# Side-chain substitutions in a minibinder against an EF-hand protein

The target was a eukaryotic EF-hand domain-containing protein.

Target sequence: MSNNIYAEDVLPEDQIAEFQEAFSMLDKDGDGCITFEELASAIKSLDQNPTEEELRNMINEVDLDGNGTIEFLEFLKLMATKMKENEAQEELKEAFKVFDKDQDGYISPNELRHVMMNLGEKLTDEELEQMILEADSDGDGQVNYEEFARMMLLAV

Starting binder: PPKSKKEKIAELYALLAIHKWRVKVKIKKAEDNGGDKKLKRKYRAKLIIIFLIVNAKIKEVENQ

Predicted complex (target, then binder):
Amino acid sequence: MSNNIYAEDVLPEDQIAEFQEAFSMLDKDGDGCITFEELASAIKSLDQNPTEEELRNMINEVDLDGNGTIEFLEFLKLMATKMKENEAQEELKEAFKVFDKDQDGYISPNELRHVMMNLGEKLTDEELEQMILEADSDGDGQVNYEEFARMMLLAV
Amino acid sequence: PPKSKKEKIAELYALLAIHKWRVKVKIKKAEDNGGDKKLKRKYRAKLIIIFLIVNAKIKEVENQ
């Protein structure tokens, strides 16, 4: 840890605990390092199927010495960097446009269902209702940009 | 017709938004059913891994 303003010191304590849990899910033998093979295996167990190129790009961003492993502090730095990159409001507005196809400023339940199906995500009507209900602060049955943006404030 | 790079990236951001939204719903349900802290942490940890995967996909599309 350097003597400048510590990146770890500006993160909420419960967010660091979540990063520790994610790292522990990947580091199954508990040796403090994640190999390429451990990363691939753990991600497949979560029903995600990234390409080998995508996995190598993840490792290469933090593996400065080229040994093919990721330590927890490197993982923390990767997460801090990726969270800053994803704070751009323009990307959030572009995502909202994917949902709000008729551009009336609201995401309807039908629009949400349609987008999720097109992106290969399965959902029940019950899940769809719960998603709308959780985001819909004013109870109108639809989700505007501010409600959408608030849902996206969840720390990764 | 093939999707543009910009369209692919917008859809990847929408996919990430879907996963964040689902996790928020699952965490709310856990809180309503007794606040199991271990279960909530597990949901967030899985989201963190998915976040990394989707960002890797975005970077791959940007590099095409």

All structures and changes in binding described here were predicted by computation, and none was confirmed by measurement.

## 1. Positions 15 and 17

The first candidate changed binder leucine 15 to tyrosine and alanine 17 to methionine. Leu15 had rested against target Leu119 and Glu121, and Ala17 against target Phe148 and Met152.

The pair was predicted to destabilize the complex, and the starting design remained the incumbent, the best so far. No reliable binding arrangement emerged. Both side chains had grown, so crowding was a possible but unverified cause.

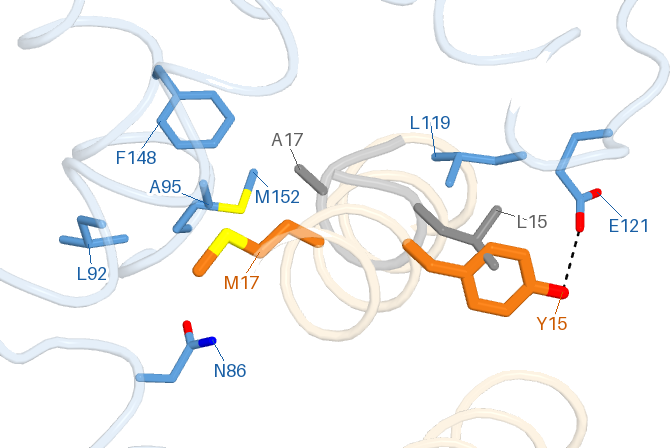
Substitutions to Tyr15 and Met17 near target Leu119, Glu121, Phe148 and Met152, with old side chains gray, new ones orange and target residues blue. Only one of the repeated predictions is pictured each time, with dashes for its possible hydrogen bonds; only those that persist from model to model count as bonds in the text.

## 2. Positions 13 and 52

Tyrosine 13 to phenylalanine was combined with leucine 52 to phenylalanine. Tyr13 had touched target Glu91, while Leu52 lay among target Met58, Phe75, Leu78 and Met79.

Predicted affinity rose, and this candidate became the incumbent. Phe13 added contact with target Ala95. Phe52 gave up target Leu78 but reached Leu26, Val62 and Ile70. The ring probably filled this hydrophobic pocket more completely, although either substitution could have contributed.

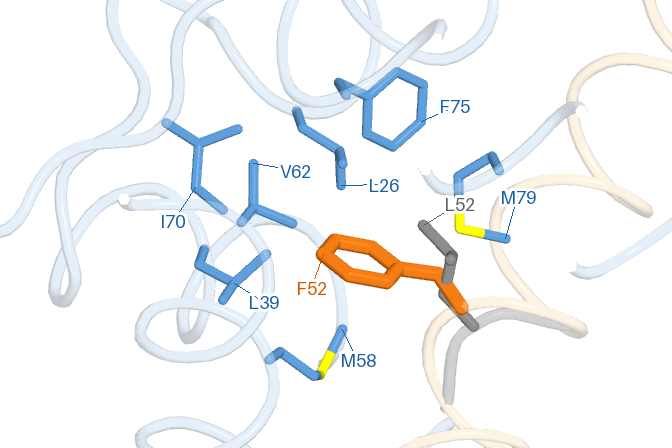
Leucine 52 to phenylalanine, among target Leu26, Met58, Val62, Ile70, Phe75 and Met79.

## 3. Positions 11 and 48

Next came glutamate 11 to phenylalanine and isoleucine 48 to tyrosine. Glu11 had lain against target Leu119, and Ile48 against target Glu18, Phe19, Ala22, Phe75 and Met83.

The candidate was predicted to bind worse and was set aside. Phe11 moved to target Val98. Tyr48 hydrogen-bonded to target Glu18 and touched Met79 but lost Ala22 and Phe75, suggesting that a long, polar-tipped ring fitted less well than a compact branched chain.

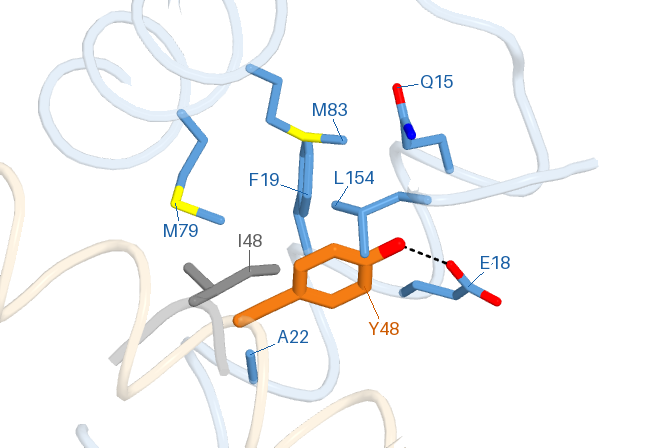
Isoleucine 48 to tyrosine, near target Glu18, Phe19, Ala22, Met79 and Met83.

## 4. Positions 27 and 60

This candidate carried isoleucine 27 to valine and glutamate 60 to threonine. Ile27 had no persistent target contact, whereas Glu60 sat near the similarly charged target Glu54.

The substitutions were predicted to stabilize the complex, and both were kept. Val27 also stayed clear of the target. Thr60 packed against target Glu53 and Glu54 and hydrogen-bonded to Asn57. Trading charge repulsion for a neutral polar contact was the likeliest explanation.

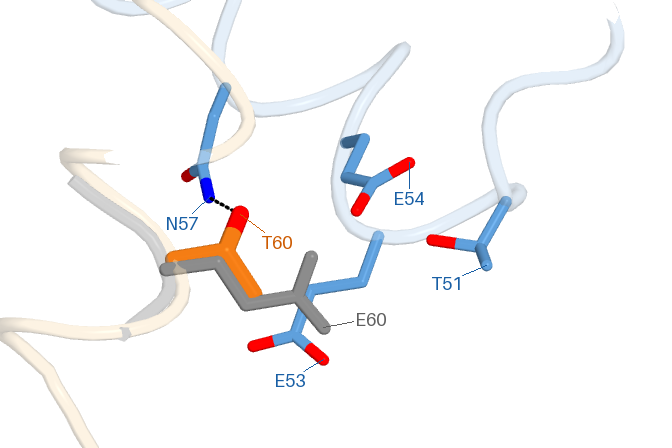
Glutamate 60 to threonine, beside target Glu53, Glu54 and Asn57.

## 5. Positions 17 and 48

Binder alanine 17 to leucine was paired with isoleucine 48 to threonine. The alanine had touched target Phe148 and Met152, and the isoleucine had occupied the largely nonpolar site around target Phe19, Ala22 and Phe75.

Predicted affinity fell sharply, so the incumbent stood. The binder could not be placed with confidence. Leucine may have crowded its site, or threonine may have been too small and polar for its own.

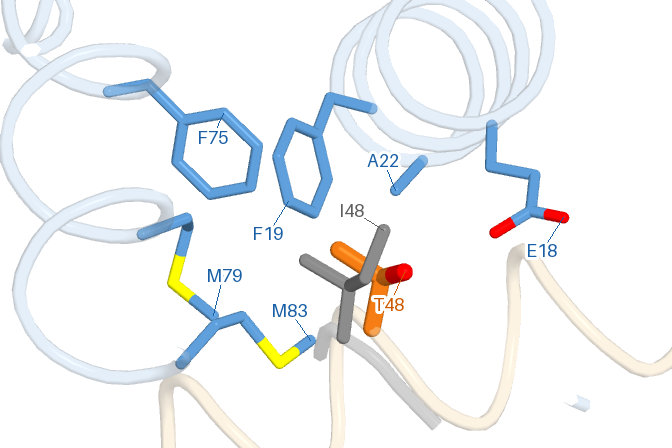
Isoleucine 48 to threonine, with target Phe19, Ala22, Phe75, Met79 and Met83.

## 6. Positions 16 and 42

Here the substitutions were leucine 16 to lysine and lysine 42 to arginine. Leu16 had only grazed target Asn86, and Lys42 had leaned on target Met25.

This candidate was predicted to bind better and replaced the incumbent. Lys16 formed a salt bridge with target Glu91, while Arg42 preserved the Met25 contact. The improvement plausibly came from giving an underused position a charge complementary to the acidic surface nearby.

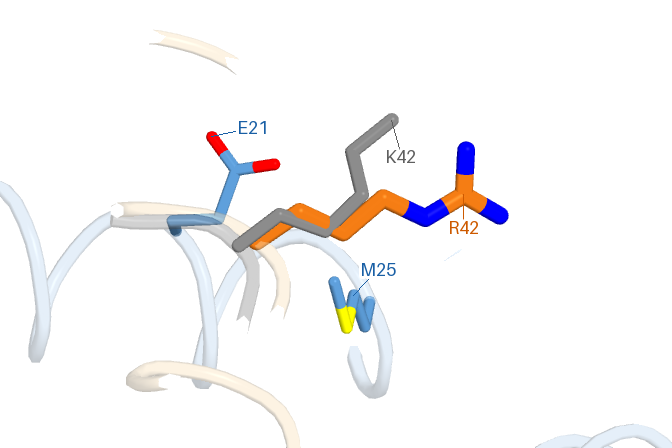
Lysine 42 to arginine, beside target Glu21 and Met25.

## 7. Positions 17 and 24

Binder alanine 17 to phenylalanine was tested with lysine 24 to arginine. Ala17 had lain against target Phe148 and Met152, and Lys24 had hydrogen-bonded to the target backbone at Met151, Leu154 and Ala155.

A large destabilization was predicted, and neither substitution was kept. Arg24 preserved those hydrogen bonds. Phe17 additionally reached target Glu91, Leu92 and Ala95, but binder Phe13 lost Ala95. The bulky ring may have disturbed its neighbors' packing.

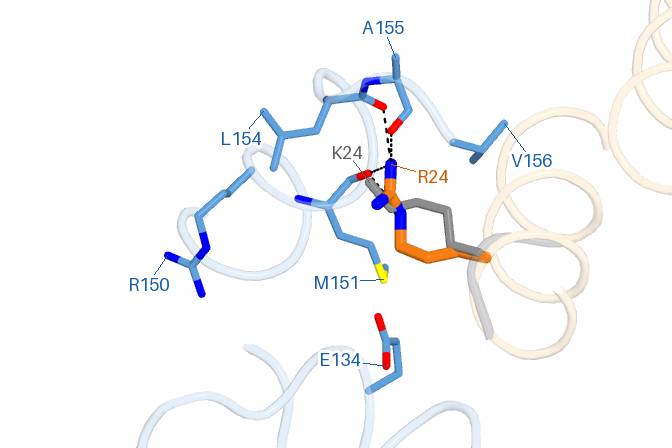
Lysine 24 to arginine, near target Glu134, Met151, Leu154, Ala155 and Val156.

## 8. Positions 49 and 57

The next candidate changed isoleucine 49 to leucine and lysine 57 to histidine. Ile49 had contacted target Ala22, Met25, Leu26 and Leu46, and Lys57 had formed a salt bridge with target Glu54.

It was predicted to bind much worse and was dropped. Leu49 retained only target Met25 and Leu26, while His57 touched target Met58 and made no salt bridge. Altered branching and lost charge could each have been costly.

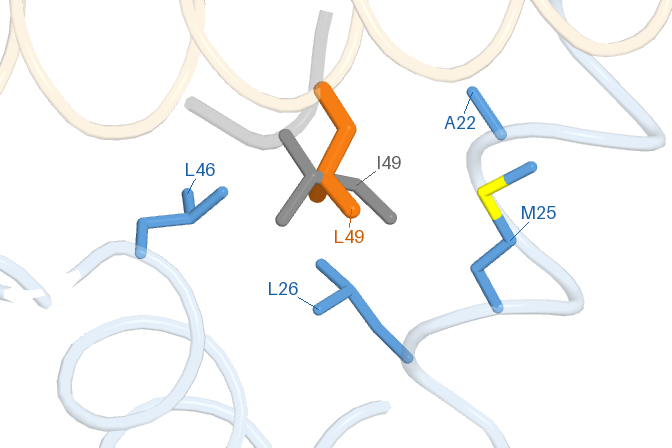
Isoleucine 49 to leucine, among target Ala22, Met25, Leu26 and Leu46.

## 9. Positions 13 and 41

Phenylalanine 13 to tyrosine accompanied arginine 41 to glutamate. Phe13 had packed against target Glu91, Glu94 and Ala95, and Arg41 against target Ala17, Glu18 and Glu21.

Predicted affinity fell steeply, leaving the incumbent in place. Tyr13 kept the same partners. Glu41 retained only target Glu21, now with like charges adjacent, which made repulsion the more apparent cause.

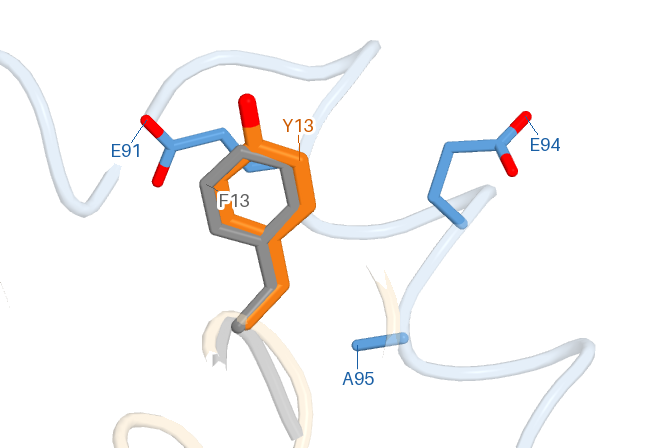
Phenylalanine 13 to tyrosine, against target Glu91, Glu94 and Ala95.

## 10. Positions 17 and 24

Binder alanine 17 to serine was combined with lysine 24 to arginine. Ala17 had touched target Phe148 and Met152, and Lys24 had bonded to the backbone near the target's C-terminus.

Predicted affinity was essentially unchanged, and the incumbent was retained. Ser17 matched alanine's contacts. Arg24 kept lysine's packing, though it hydrogen-bonded only to target Ala155. Because arginine was tolerated here, Phe17 was probably responsible for the loss in candidate 7.

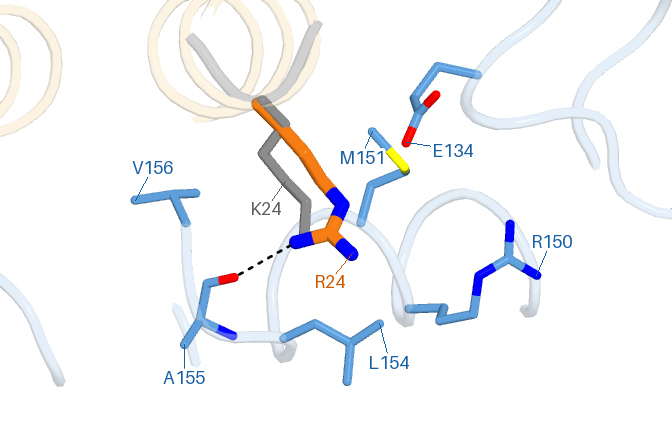
Lysine 24 to arginine, alongside target Met151, Leu154, Ala155 and Val156.

## 11. Positions 41 and 51

This candidate introduced arginine 41 to leucine and phenylalanine 51 to tyrosine. Arg41 had lain along target Ala17, Glu18 and Glu21, and Phe51 against target Met83.

The pair was predicted to destabilize the complex strongly and was discarded. Leu41 kept arginine's partners, and Tyr51 added target Asn86, so these contacts did not explain the result. Removing a positive charge beside the target's glutamates may have mattered.

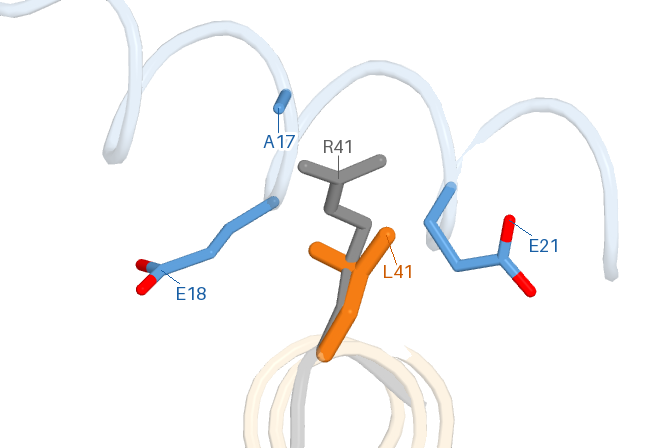
Arginine 41 to leucine, beside target Ala17, Glu18 and Glu21.

## 12. Positions 13 and 15

Phenylalanine 13 to tyrosine was now paired with leucine 15 to asparagine. Phe13 had contacted target Glu91, Glu94 and Ala95, and Leu15 target Leu119 and Glu121.

Much worse binding was predicted, and the incumbent held. Tyr13 kept its contacts, but Asn15 scarcely reached either partner, and binder Lys16 lost its salt bridge. Asparagine was probably too short and polar to cover target Leu119, although a cost from tyrosine could not be excluded.

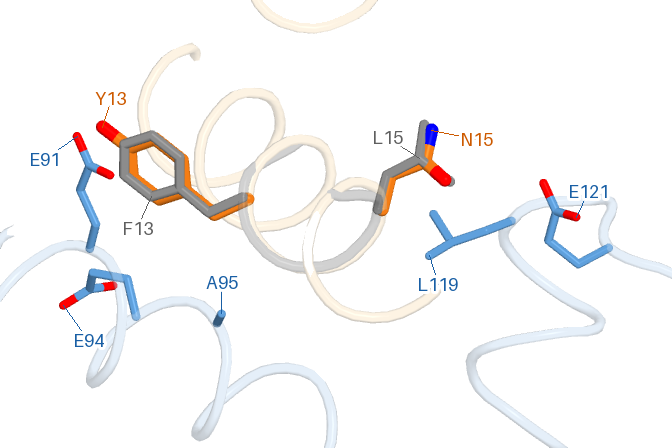
Substitutions to Tyr13 and Asn15, with target Glu91, Glu94, Ala95, Leu119 and Glu121.

## 13. Positions 22 and 56

The substitutions were arginine 22 to glutamate and alanine 56 to valine. Arg22 had formed salt bridges with target Glu121 and Glu127, hydrogen-bonded to the Lys122 backbone and packed against Met116 and Met131. Ala56 had touched target Met58.

Predicted affinity fell greatly, and the candidate was rejected. Glu22 lost these polar bonds and placed a negative charge near target Glu121. That loss probably outweighed any benefit from Val56 reaching target Val62 and Leu78.

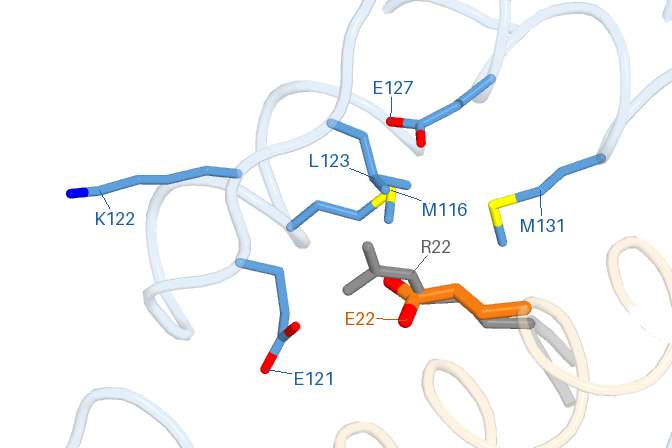
Arginine 22 to glutamate, near target Met116, Glu121, Lys122, Glu127 and Met131.

## 14. Positions 16 and 53

Lysine 16 to leucine was tested alongside isoleucine 53 to leucine. Lys16 had paired with target Glu91, and Ile53 had contacted target Ile43, Gln48 and Met58.

The candidate was predicted to bind worse and was not adopted. Leu16 touched target Asn86 in place of the salt bridge, and Leu53 lost target Ile43. The outcome was consistent with a useful charge at position 16, though the altered packing could also have contributed.

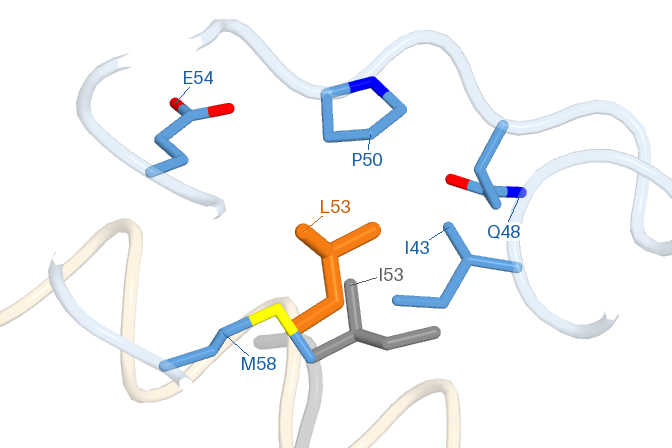
Isoleucine 53 to leucine, among target Ile43, Gln48 and Met58.

## 15. Positions 41 and 44

This candidate changed arginine 41 to phenylalanine and arginine 44 to leucine. Arg41 had packed against target Ala17, Glu18 and Glu21. Arg44 had formed a salt bridge with target Glu18 and a hydrogen bond to the Val156 backbone.

The complex was predicted to be far less stable, so the incumbent remained. Both new side chains touched target Phe19, but the polar bonds of Arg44 were gone. Nonpolar packing apparently could not replace positive charge along this acidic stretch.

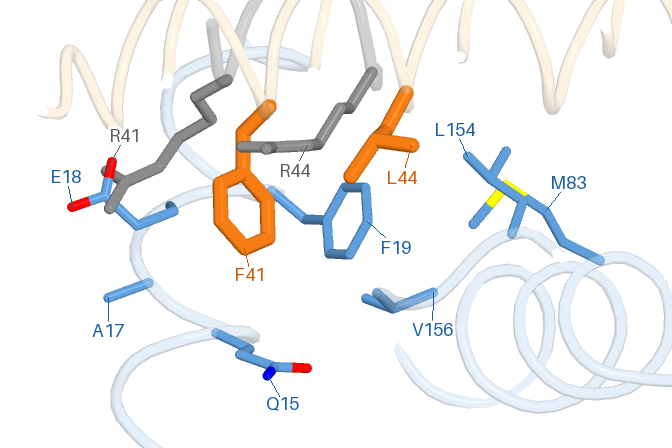
Substitutions to Phe41 and Leu44, near target Gln15, Glu18, Phe19 and Val156.

## 16. Positions 45 and 57

Alanine 45 to tyrosine came with lysine 57 to aspartate. Ala45 had sat against target Glu21, Ala22 and Met25, and Lys57 had paired with target Glu54.

A steep fall in affinity was predicted, and both were discarded. Tyr45 lost alanine's contacts and only brushed target Leu26, suggesting that the ring did not fit. Asp57 set a like charge beside target Glu54, another probable penalty.

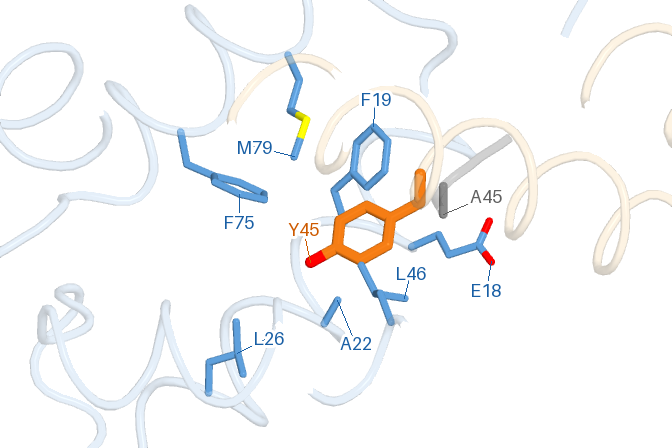
Alanine 45 to tyrosine, near target Phe19, Ala22, Leu26 and Leu46.

## 17. Positions 10 and 13

Next were alanine 10 to arginine and phenylalanine 13 to lysine. Ala10 had made marginal contact with target Glu94, Ala95 and Val98, while Phe13 had covered target Glu91, Glu94 and Ala95.

The candidate was predicted to bind far worse and was set aside. Arg10 packed against target Glu94 and Val98. Lys13 formed a salt bridge with target Glu91, but binder Lys16 lost its own. The new charge seemed merely to displace an existing interaction while sacrificing aromatic packing.

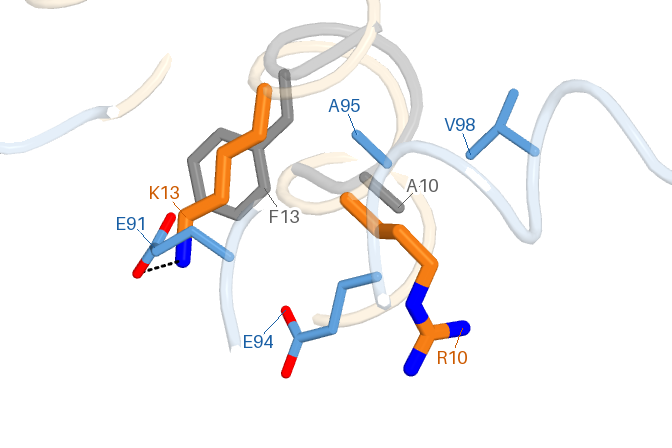
Substitutions to Arg10 and Lys13, with target Glu91, Glu94, Ala95 and Val98.

## 18. Positions 22 and 57

Arginine 22 to isoleucine was combined with lysine 57 to glutamate. Arg22 had made salt bridges with target Glu121 and Glu127, and Lys57 with target Glu54.

These substitutions were predicted to destabilize the complex severely, and the incumbent stood. Ile22 packed against target Leu123 and Met131, and Glu57 against target Met58. Neither formed a salt bridge, the likely shortcoming shared by every replacement at these positions.

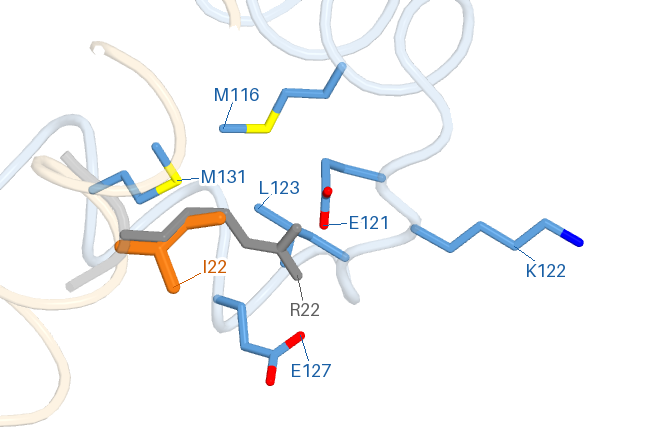
Arginine 22 to isoleucine, near target Glu121, Leu123, Glu127 and Met131.

## 19. Positions 17 and 28

Binder alanine 17 to serine was paired with lysine 28 to arginine. Ala17 had contacted target Phe148 and Met152, and Lys28 had just skimmed target Glu134.

The candidate was predicted to bind about as well as the incumbent, which was retained. Ser17 again preserved alanine's contacts. Arg28 gained a salt bridge with target Glu134, perhaps too exposed to solvent to add much.

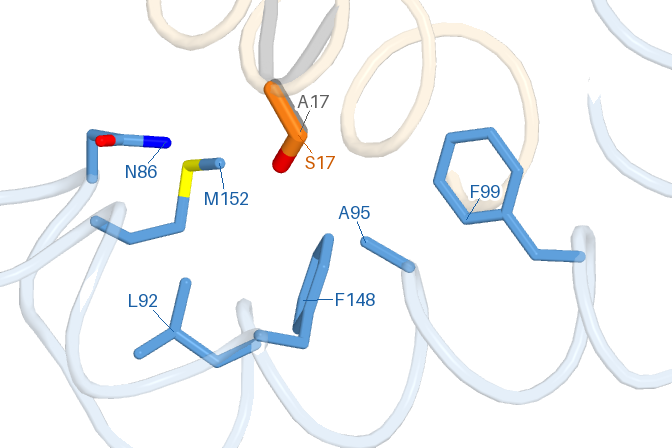
Binder alanine 17 to serine, near target Ala95, Phe99, Phe148 and Met152.

## The best design and the target's preferences

Candidate 6 was the best overall and was predicted to bind far better than the starting design, with a confidently modelled interface. It carried Phe13, Lys16, Val27, Arg42, Phe52 and Thr60.

Final binder: PPKSKKEKIAELFALKAIHKWRVKVKVKKAEDNGGDKKLKRRYRAKLIIIFFIVNAKIKTVENQ

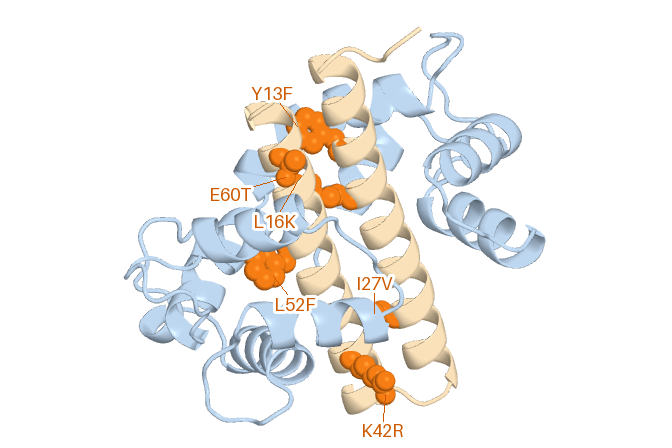
The final complex, with the target pale blue, the binder pale orange and side chains that differ from the start as orange spheres.

The predictions favored a closely fitted hydrophobic core along both binder helices. On the first, Trp21, which was never varied, lay among target Leu112, Met131, Val143 and Phe148, supported by binder Phe13, Leu15 and Ile18. On the second, Phe52 filled the pocket around target Met58 and Phe75, flanked by isoleucines at binder positions 48, 49 and 53. Binder position 17 appeared to need a small side chain, alanine or serine, as probably did position 45.

Around this core, the predictions favored positive binder side chains facing target glutamates: Lys16 at Glu91, Arg22 at Glu121 and Glu127, Arg41 and Arg44 near Glu18, and Lys57 at Glu54. Lysine or arginine served at binder position 24, and neutral threonine suited position 60. Because substitutions came in pairs, these individual preferences remained inferences. The predictions weighed against bulk at the small positions, polar or reshaped side chains in the fitted core, and acidic or nonpolar replacements for the basic residues facing the target's glutamates.